A tyrosine on a loop of the target, a DUF4333 domain-containing protein from Mycobacteroides, offered its aromatic ring to the binder. Beyond it lay a stretch of small residues, a strand bearing an isoleucine, and a patch of mixed charge. All structures and outcomes described here were computed, and none was measured experimentally.

Target sequence: MLSAARASTLTATLFLAGCSVGEVGYSSEVQVSSDKLASSVKQWLVDHDYEAKMVSCAGNLSGVAGAIQKCVMTSPDSSERGVTVTVNKVEGTAIDYDIRLDK

The starting design was a minibinder of 85 residues: SLKEFIRQQISNLEDLIGEEDVPREALYNLGKNTYKAMKKKMSKKDQKEVERELEKLKKMKDDEEVSDEEFLKQLIKIMKMLLAN

A model of the two together, with the target as the first chain:
Amino acid sequence: MLSAARASTLTATLFLAGCSVGEVGYSSEVQVSSDKLASSVKQWLVDHDYEAKMVSCAGNLSGVAGAIQKCVMTSPDSSERGVTVTVNKVEGTAIDYDIRLDK
Amino acid sequence: SLKEFIRQQISNLEDLIGEEDVPREALYNLGKNTYKAMKKKMSKKDQKEVERELEKLKKMKDDEEVSDEEFLKQLIKIMKMLLAN
Repeated sequence: MLSAARASTLTATLFLAGCSVGEVGYSSEVQVSSDKLASSVKQWLVDHDYEAKMVSCAGNLSGVAGAIQKCVMTSPDSSERGVTVTVNKVEGTAIDYDIRLDK
Repeated sequence: SLKEFIRQQISNLEDLIGEEDVPREALYNLGKNTYKAMKKKMSKKDQKEVERELEKLKKMKDDEEVSDEEFLKQLIKIMKMLLAN
């Protein structure tokens, strides 16, 4: 039932924090910070009619196709549910990722 | 660092075991891209070993008779091989 959440694609366009992009995918210059990722995941959950009171992510989302980050959605009743973010592709500094709710 | 990235991805993949409809195409790309980043630091013997395992993973990606758990475990194996270098 809730597995339908993986269908959405979000593209985060980041302003580059660093001057070099030669190490795309494994450098801090091409990634989504944990805080920005959490905000994007929360907005996506709200847009898909989930009551996400809070979202926290275990770390940054690396700009590497296939990279994963785990986040946790906390509902108003304090229950928690896992969220998996997966990078689909990276085009320049644009990281295209999917969000899915864990079962 | 690249090794910290690999450790983080292994942990995340292990947490994904048991989930349904894992994104196999994206996950195959994780293994391929991580190998590309490690390749120059690896012996030719190790390169050949990882390339064989990646080819197996590529076939598993499109094989409906391979479970998501089997696919994930193969990818984790590859990532651990890369981490050992």

Its first helix ran from the target's Tyr26, past Ala67, to Ile68 and Lys70. The loop that followed met the target's Arg100, Asp102 and Lys103, and the second helix returned past Ala65 and Gly66. Every mutation was made in the binder, starting from the running best, which at first was this design.

In trial 1, adding F5Y+E19Q+L30A was predicted to make binding much weaker. The variant could not be placed on the target with confidence. In the starting design, the binder's Phe5 had rested against the target's Tyr26, Ser62, Val64 and Ala67, its Glu19 had formed a salt bridge with Arg100, and its Leu30 had lain over Gly66. With a hydroxyl added, a charge removed and a side chain shortened all at once, no single cause could be assigned.

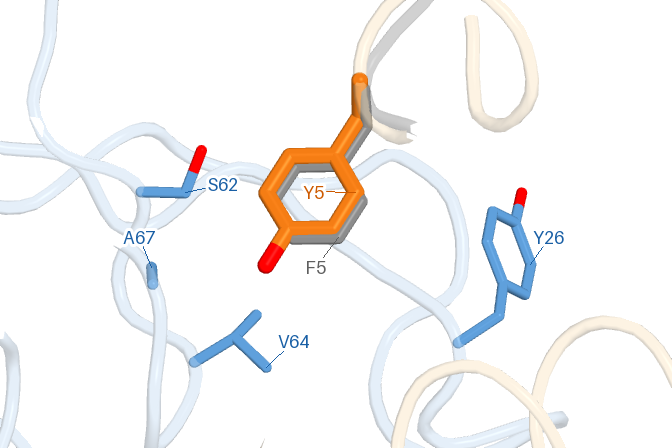
F5Y beside the target's Tyr26, Ser62, Val64 and Ala67, with the old side chain gray, the new one orange and target residues blue. In every panel, a dashed line is a polar contact in that particular model; the text counts only contacts that most of the models share.

In trial 2, L16D was a likely improvement in predicted binding. Leu16, in the binder's first helix, had made nonpolar contact with the target's Ile68 and Thr84. Aspartate instead formed salt bridges with Lys70 and Arg100, while the binder's Glu20 gained contact with Lys103. Two positive partners apparently outweighed both the lost packing and the nearby negative charge of the target's Asp102. This variant became the running best.

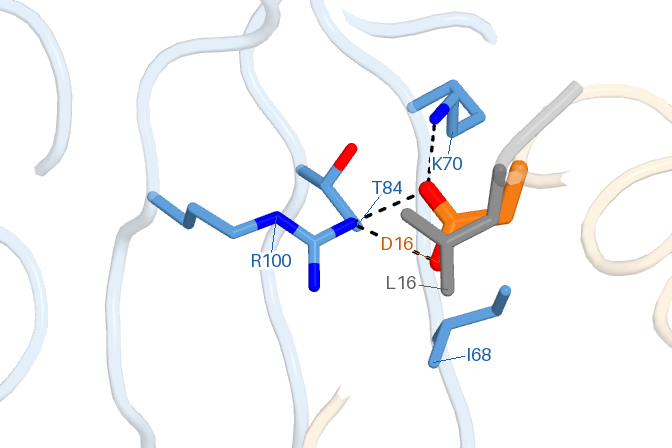
L16D with the target's Ile68, Lys70, Thr84 and Arg100.

Our model suggested that F5W, in trial 3, hindered recognition of the target. Tryptophan kept phenylalanine's contact with the target's Tyr26 and made a hydrogen bond to Ser62, but no longer packed against Val64 or Ala67. The binder's Gln9 also came away from Ala67. The larger ring may have fitted this spot poorly, and new contacts made by the binder's loop did not compensate.

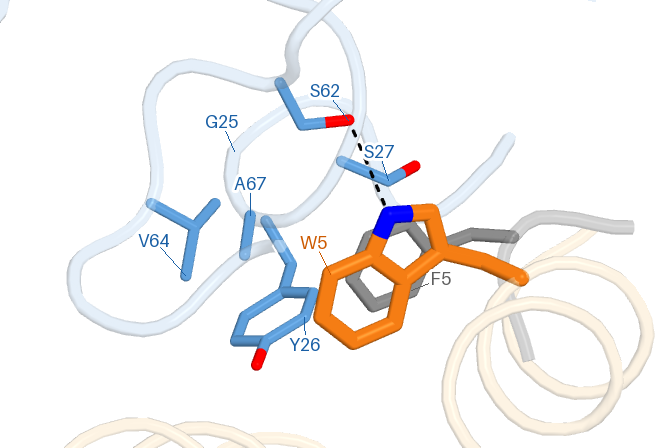
F5W with the target's Tyr26, Ser62, Val64 and Ala67.

In trial 4, the predicted affinity of L2V+Q9M+P23D came out far behind the running best. No reliable binding arrangement emerged. The binder's Leu2 had touched the target's Tyr26, its Pro23 had touched Thr86, and its Gln9 had lain against Ala67 while hydrogen bonding to the backbone of Ile68. Methionine lacks the amide that made that bond, but the other two mutations could also have been responsible.

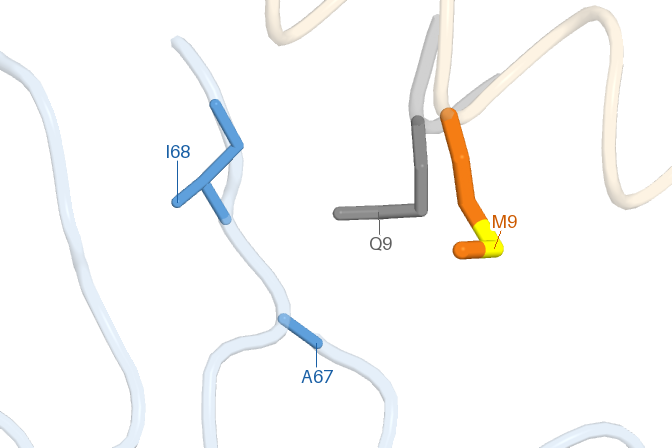
Q9M near the target's Ala67 and Ile68, with the variant superimposed on the earlier design's pose.

Introducing L2P in trial 5 was expected to leave binding about the same. Proline, at the start of the binder's first helix, kept no lasting hold on the target's Tyr26, and the binder's Gly18 lost a backbone hydrogen bond to Lys103. Leucine's contact with the ring thus seemed dispensable. The running best kept Leu2.

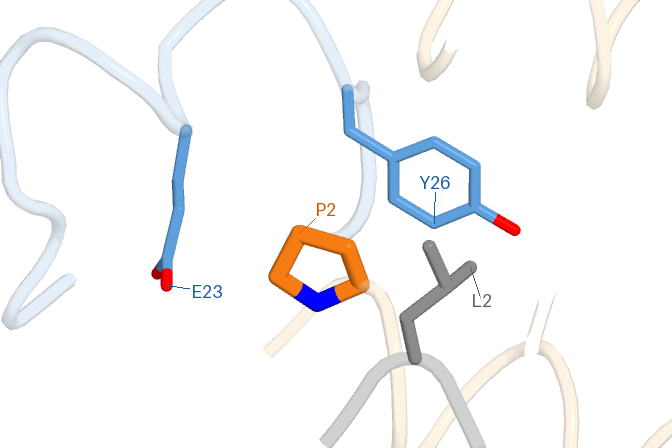
L2P with the target's Glu23 and Tyr26.

L2I, in trial 6, was likely a gain in predicted affinity. Isoleucine leaned on the target's Tyr26 as leucine had, and the binder's distant Glu19 settled against Arg100. A side chain that branches nearer the backbone might meet the ring differently, but the contacts gave no clear explanation. Ile2 joined Asp16 in the running best.

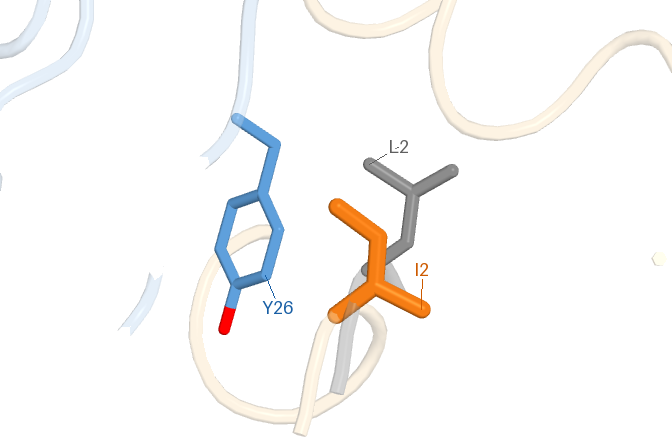
L2I beside the target's Tyr26.

In trial 7, the model suggested that I2M+V22L+A26S greatly hindered recognition. The binder's Met2 still touched the target's Tyr26, and its Leu22, like the valine before it, only grazed Arg100. In the second helix, Ala26 had sat lightly over the target's Ala65, Gly66, Thr86 and Val87, whereas serine formed a hydrogen bond to Asn88. The binder's Glu19 lost its packing against Arg100. These modest changes did not account for so large a decline.

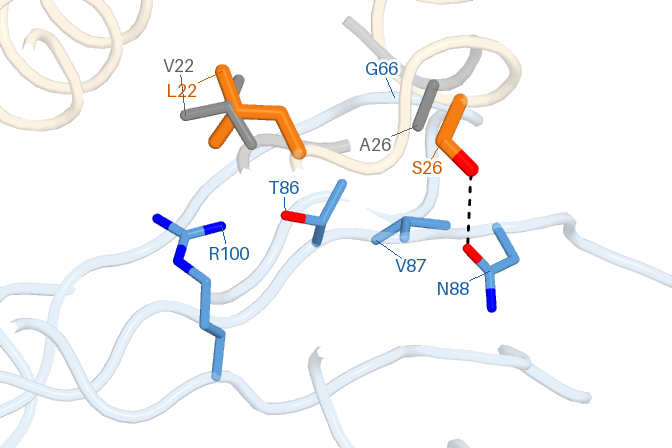
A26S and V22L with the target's Gly66, Thr86, Val87, Asn88 and Arg100.

The computed affinity of D15N+E19D+A26L, in trial 8, fell far short of the running best. The binder's Asp15 had touched the target's Lys70, but asparagine found no stable partner. Shortening Glu19 to aspartate removed its packing against the target's Arg100 and Asp102 and its hydrogen bond to the backbone of Lys103, leaving only the like charge of Asp102. The binder's Leu26 merely brushed the surface, its Leu13 left Ile68, and its Asp16 lost the bridge to Arg100. The losses were too widespread to attribute to one mutation.

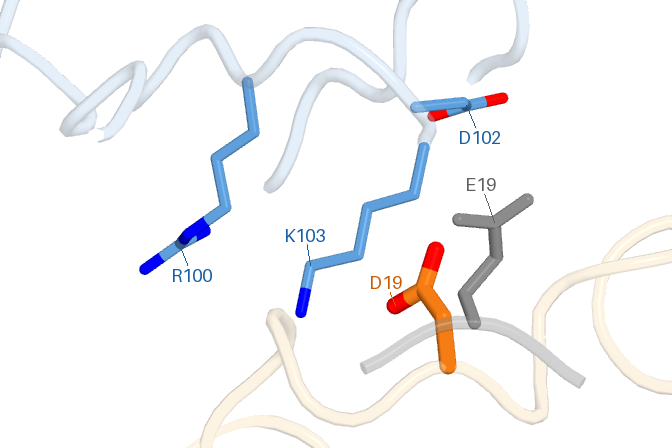
E19D with the target's Arg100, Asp102 and Lys103.

Adding N12L+D21Q+N29A in trial 9 was predicted to make binding tighter. The binder shifted on the target. Its Asn12 had touched Ile68 and Lys70 and hydrogen bonded to the backbone of Ile68; leucine gave up that bond but spread across Ile68, Gln69 and Lys70. In the binder's loop, Asp21 had scarcely reached the target's Arg100, whereas glutamine lay against Asp102 and bonded to the backbone of Lys103. The binder's Ala29 remained peripheral, near Ala65.

In the new position, the binder's Val22 met the target's Ile68 and its Ala26 met Thr86, although its Asp16 and Glu19 let go of Arg100. More nonpolar contact and one less acid near the target's Asp102 were plausible benefits, but this trial could not separate them. All three mutations entered the running best.

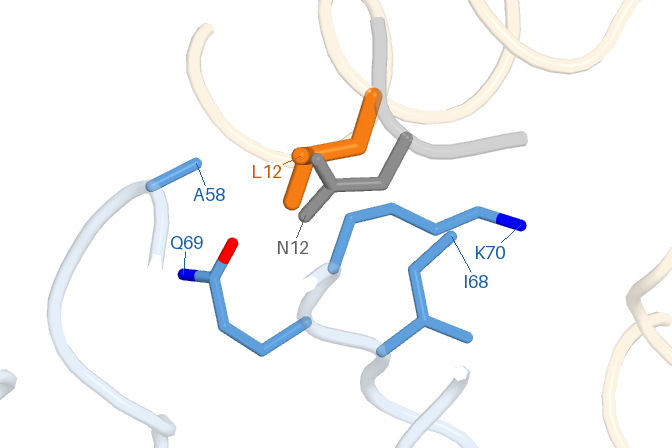
N12L with the target's Ala58, Ile68, Gln69 and Lys70.

In trial 10, F5L was likely a wash for predicted binding. Of phenylalanine's partners on the target, leucine retained only Tyr26. The binder's Ser1 lost its backbone hydrogen bond to that tyrosine, but its Ile6 and Thr34 now engaged it, and its Leu30 reached Ala67. Neighbors apparently made up for a smaller side chain here, as they had not for the bulkier tryptophan. Phe5 was retained.

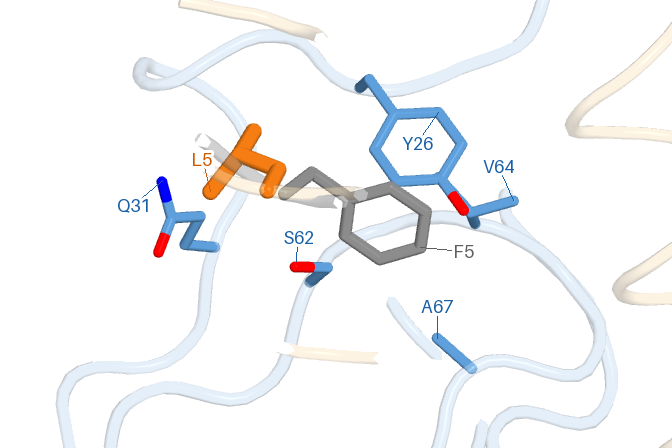
F5L with the target's Tyr26, Ser62, Val64 and Ala67.

Our model indicated that S1I+Q8T+A26L, in trial 11, severely impaired recognition. It produced no trustworthy complex. The binder's Ser1 had bonded through its backbone to the target's Tyr26, its Gln8 had bonded to the backbone of Asn60, and its Ala26 had rested on Thr86. Threonine may have been too short for that reach, or leucine too large for alanine's place, but neither was tested alone.

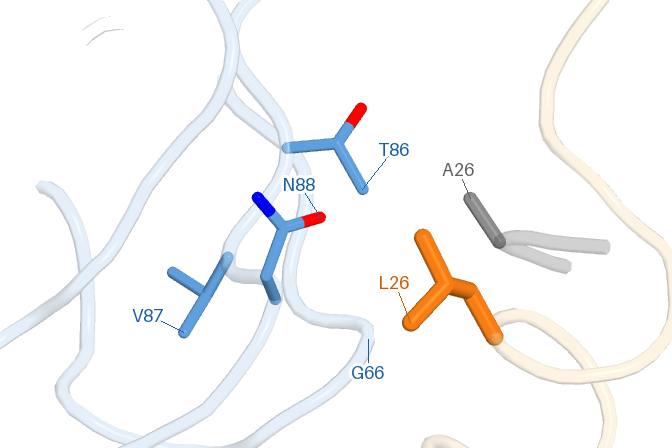
A26L with the target's Gly66, Thr86, Val87 and Asn88.

In trial 12, the predicted affinity of A29S came out even with the running best. Serine, like alanine, only skimmed the target's Ala65 and Gly66 from the binder's second helix. An added hydroxyl probably mattered little at this margin of the interface, and Ala29 stayed.

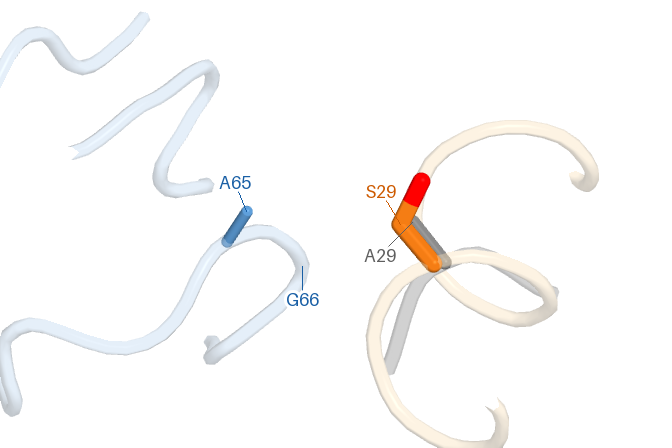
A29S beside the target's Ala65 and Gly66.

Making Q21D in trial 13 was expected to weaken binding greatly. Restoring aspartate to the binder's loop removed glutamine's packing against the target's Asp102 and its hydrogen bond to the backbone of Lys103. The new residue bonded through its backbone to Arg100, but brought a negative charge close to Asp102, and the binder's Ala26 left Thr86. This single reversal showed that Gln21 mattered in the running best, probably because an amide can donate a hydrogen bond and sit beside a carboxylate without repulsion.

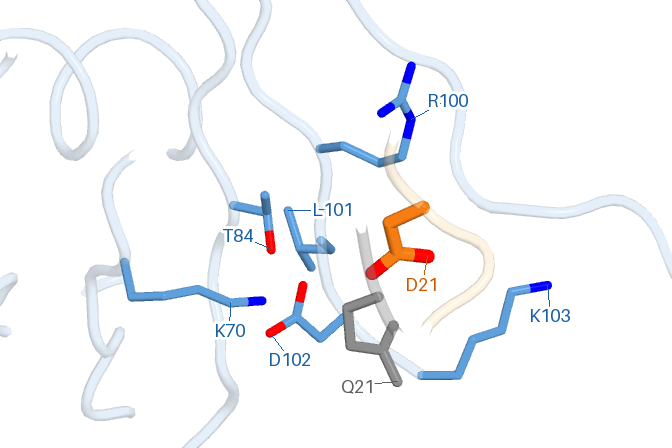
Q21D with the target's Arg100, Asp102 and Lys103.

K41R, in trial 14, likely made no difference to predicted affinity. Lysine in the binder's second helix had formed a salt bridge with the target's Glu23, and arginine did the same. Either positive group seemed adequate, and Lys41 remained.

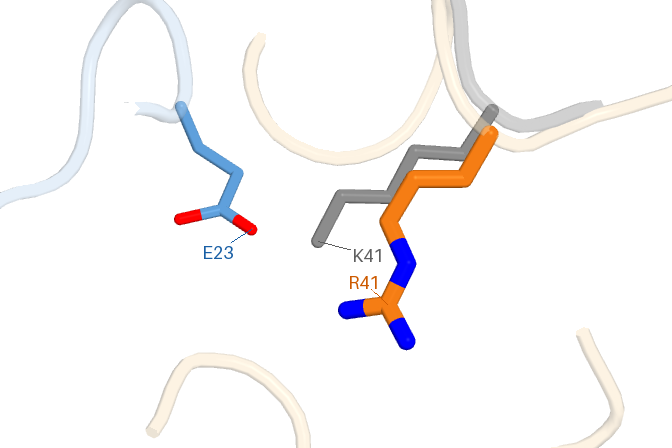
K41R beside the target's Glu23.

In trial 15, the model suggested that I2F had little effect on recognition. Phenylalanine took over isoleucine's contact with the target's Tyr26, while the binder's Ser1 lost its backbone hydrogen bond there. Pairing two aromatic rings offered no evident advantage, and the running best kept Ile2.

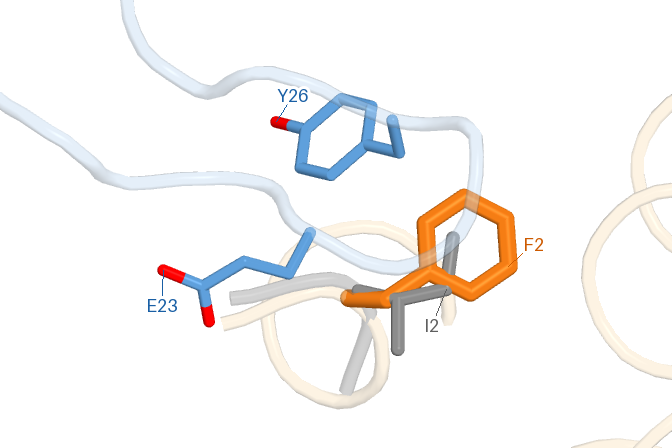
I2F with the target's Glu23 and Tyr26.

The modelled affinity of L12V, in trial 16, came out behind the running best. Valine still touched the target's Ile68 and Lys70 but missed Gln69. The binder's Leu13 also lost Ile68, and its Ala26 lost Thr86. Shorter than leucine and less suited to a helix, valine probably seated the binder less well against the strand.

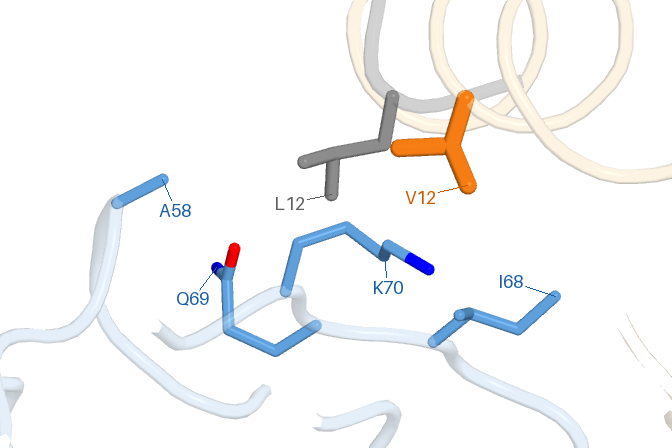
L12V with the target's Ala58, Ile68, Gln69 and Lys70.

Adding P23V in trial 17 was predicted to make binding weaker. The binder's Pro23 had made only glancing contact with the target's Arg100; valine rested on Thr86, and the binder moved. Its Asp16 regained the bridge to Arg100, but its Ser1 lost the bond to the target's Tyr26, its Gln21 left Asp102 and its Val22 left Ile68. Proline's rigidity may have served to position the loop, a role that direct contacts would not reveal.

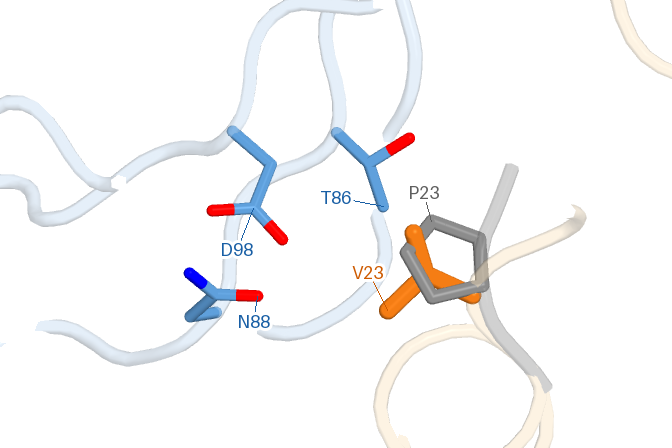
P23V with the target's Thr86, Asn88 and Asp98, the old binder superimposed on the new pose.

In trial 18, P23R+A26K+K41M was likely a major setback for predicted binding. The binder's Arg23 and Lys26 both formed new salt bridges with the target's Asp98, and the lysine added a hydrogen bond to Asn88 while keeping alanine's contact with Thr86. Methionine, however, could not maintain Lys41's bridge to the target's Glu23. The binder's Gln21 also moved from Asp102 to Arg100, and its Val22 left Ile68. The new charge pairs evidently did not offset the accompanying changes.

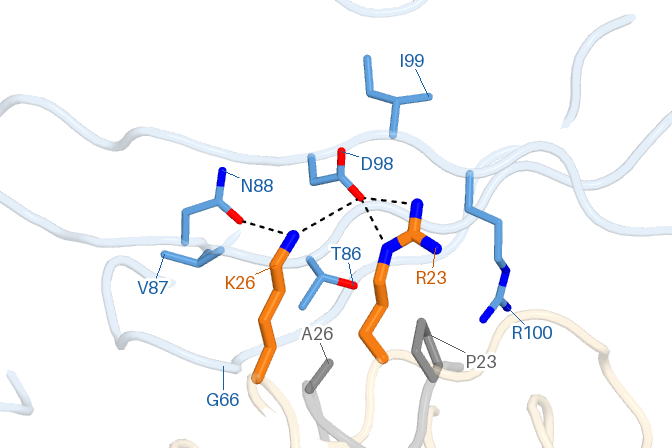
A26K and P23R with the target's Thr86, Asn88, Asp98 and Arg100.

Our model suggested that L12K, in trial 19, strongly hindered recognition. No dependable bound structure was obtained. The binder's Leu12 had covered the target's Ile68, Gln69 and Lys70, so lysine would have put a charge on nonpolar surface and next to another lysine. Either could explain the result.

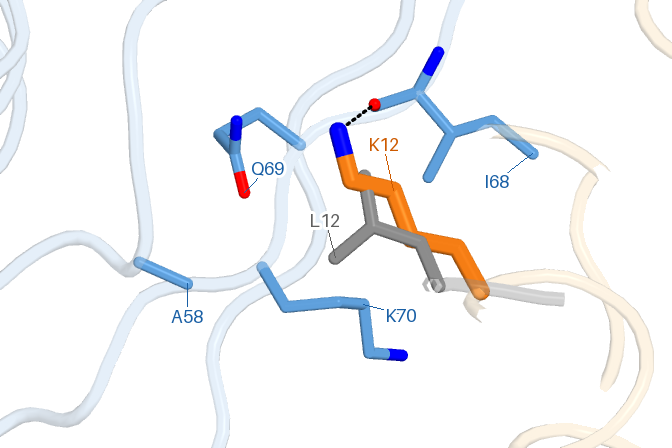
L12K with the target's Ala58, Ile68, Gln69 and Lys70.

The best design overall was therefore that of trial 9, carrying L2I+N12L+L16D+D21Q+N29A. Its predicted binding was far better than that of the starting design, and its interface was modelled with confidence.

Final sequence: SIKEFIRQQISLLEDDIGEEQVPREALYALGKNTYKAMKKKMSKKDQKEVERELEKLKKMKDDEEVSDEEFLKQLIKIMKMLLAN

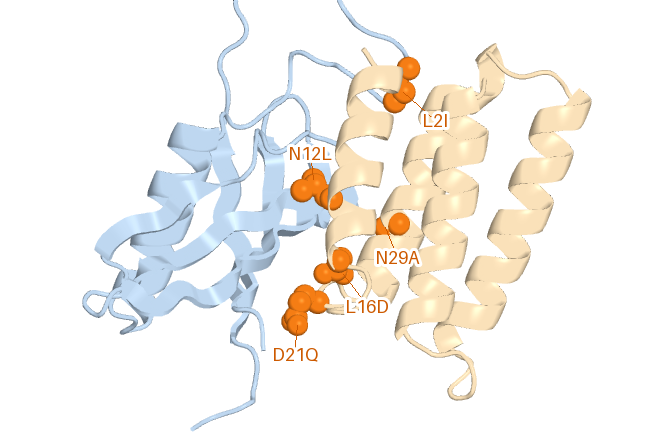
The whole final complex, with the target pale blue, the binder pale orange and the side chains that differ from the start as orange spheres.

For this target, the predictions favored nonpolar cover over Ile68, supplied by the binder's Leu12, Leu13 and Val22, with leucine preferred to valine or lysine at position 12. Against the target's Tyr26, isoleucine or phenylalanine suited binder position 2, and phenylalanine or leucine suited position 5, where tryptophan was best avoided. At the charged patch, they favored aspartate at binder position 16, paired with Lys70, but neutral glutamine at position 21, where an acid faced Asp102.

The binder's Gln8 and Gln9 supplied hydrogen bonds to the target's backbone, and its position 41 accepted lysine or arginine opposite Glu23, although none of these interactions was removed in isolation. Proline was preferred to valine at binder position 23, while position 29 tolerated alanine or serine. Every variant that enlarged the binder's Ala26 fared much worse, always alongside other mutations, so alanine was the cautious choice there. New contacts were not enough in themselves: the predictions favored those that came with the cover over the target's Ile68 intact.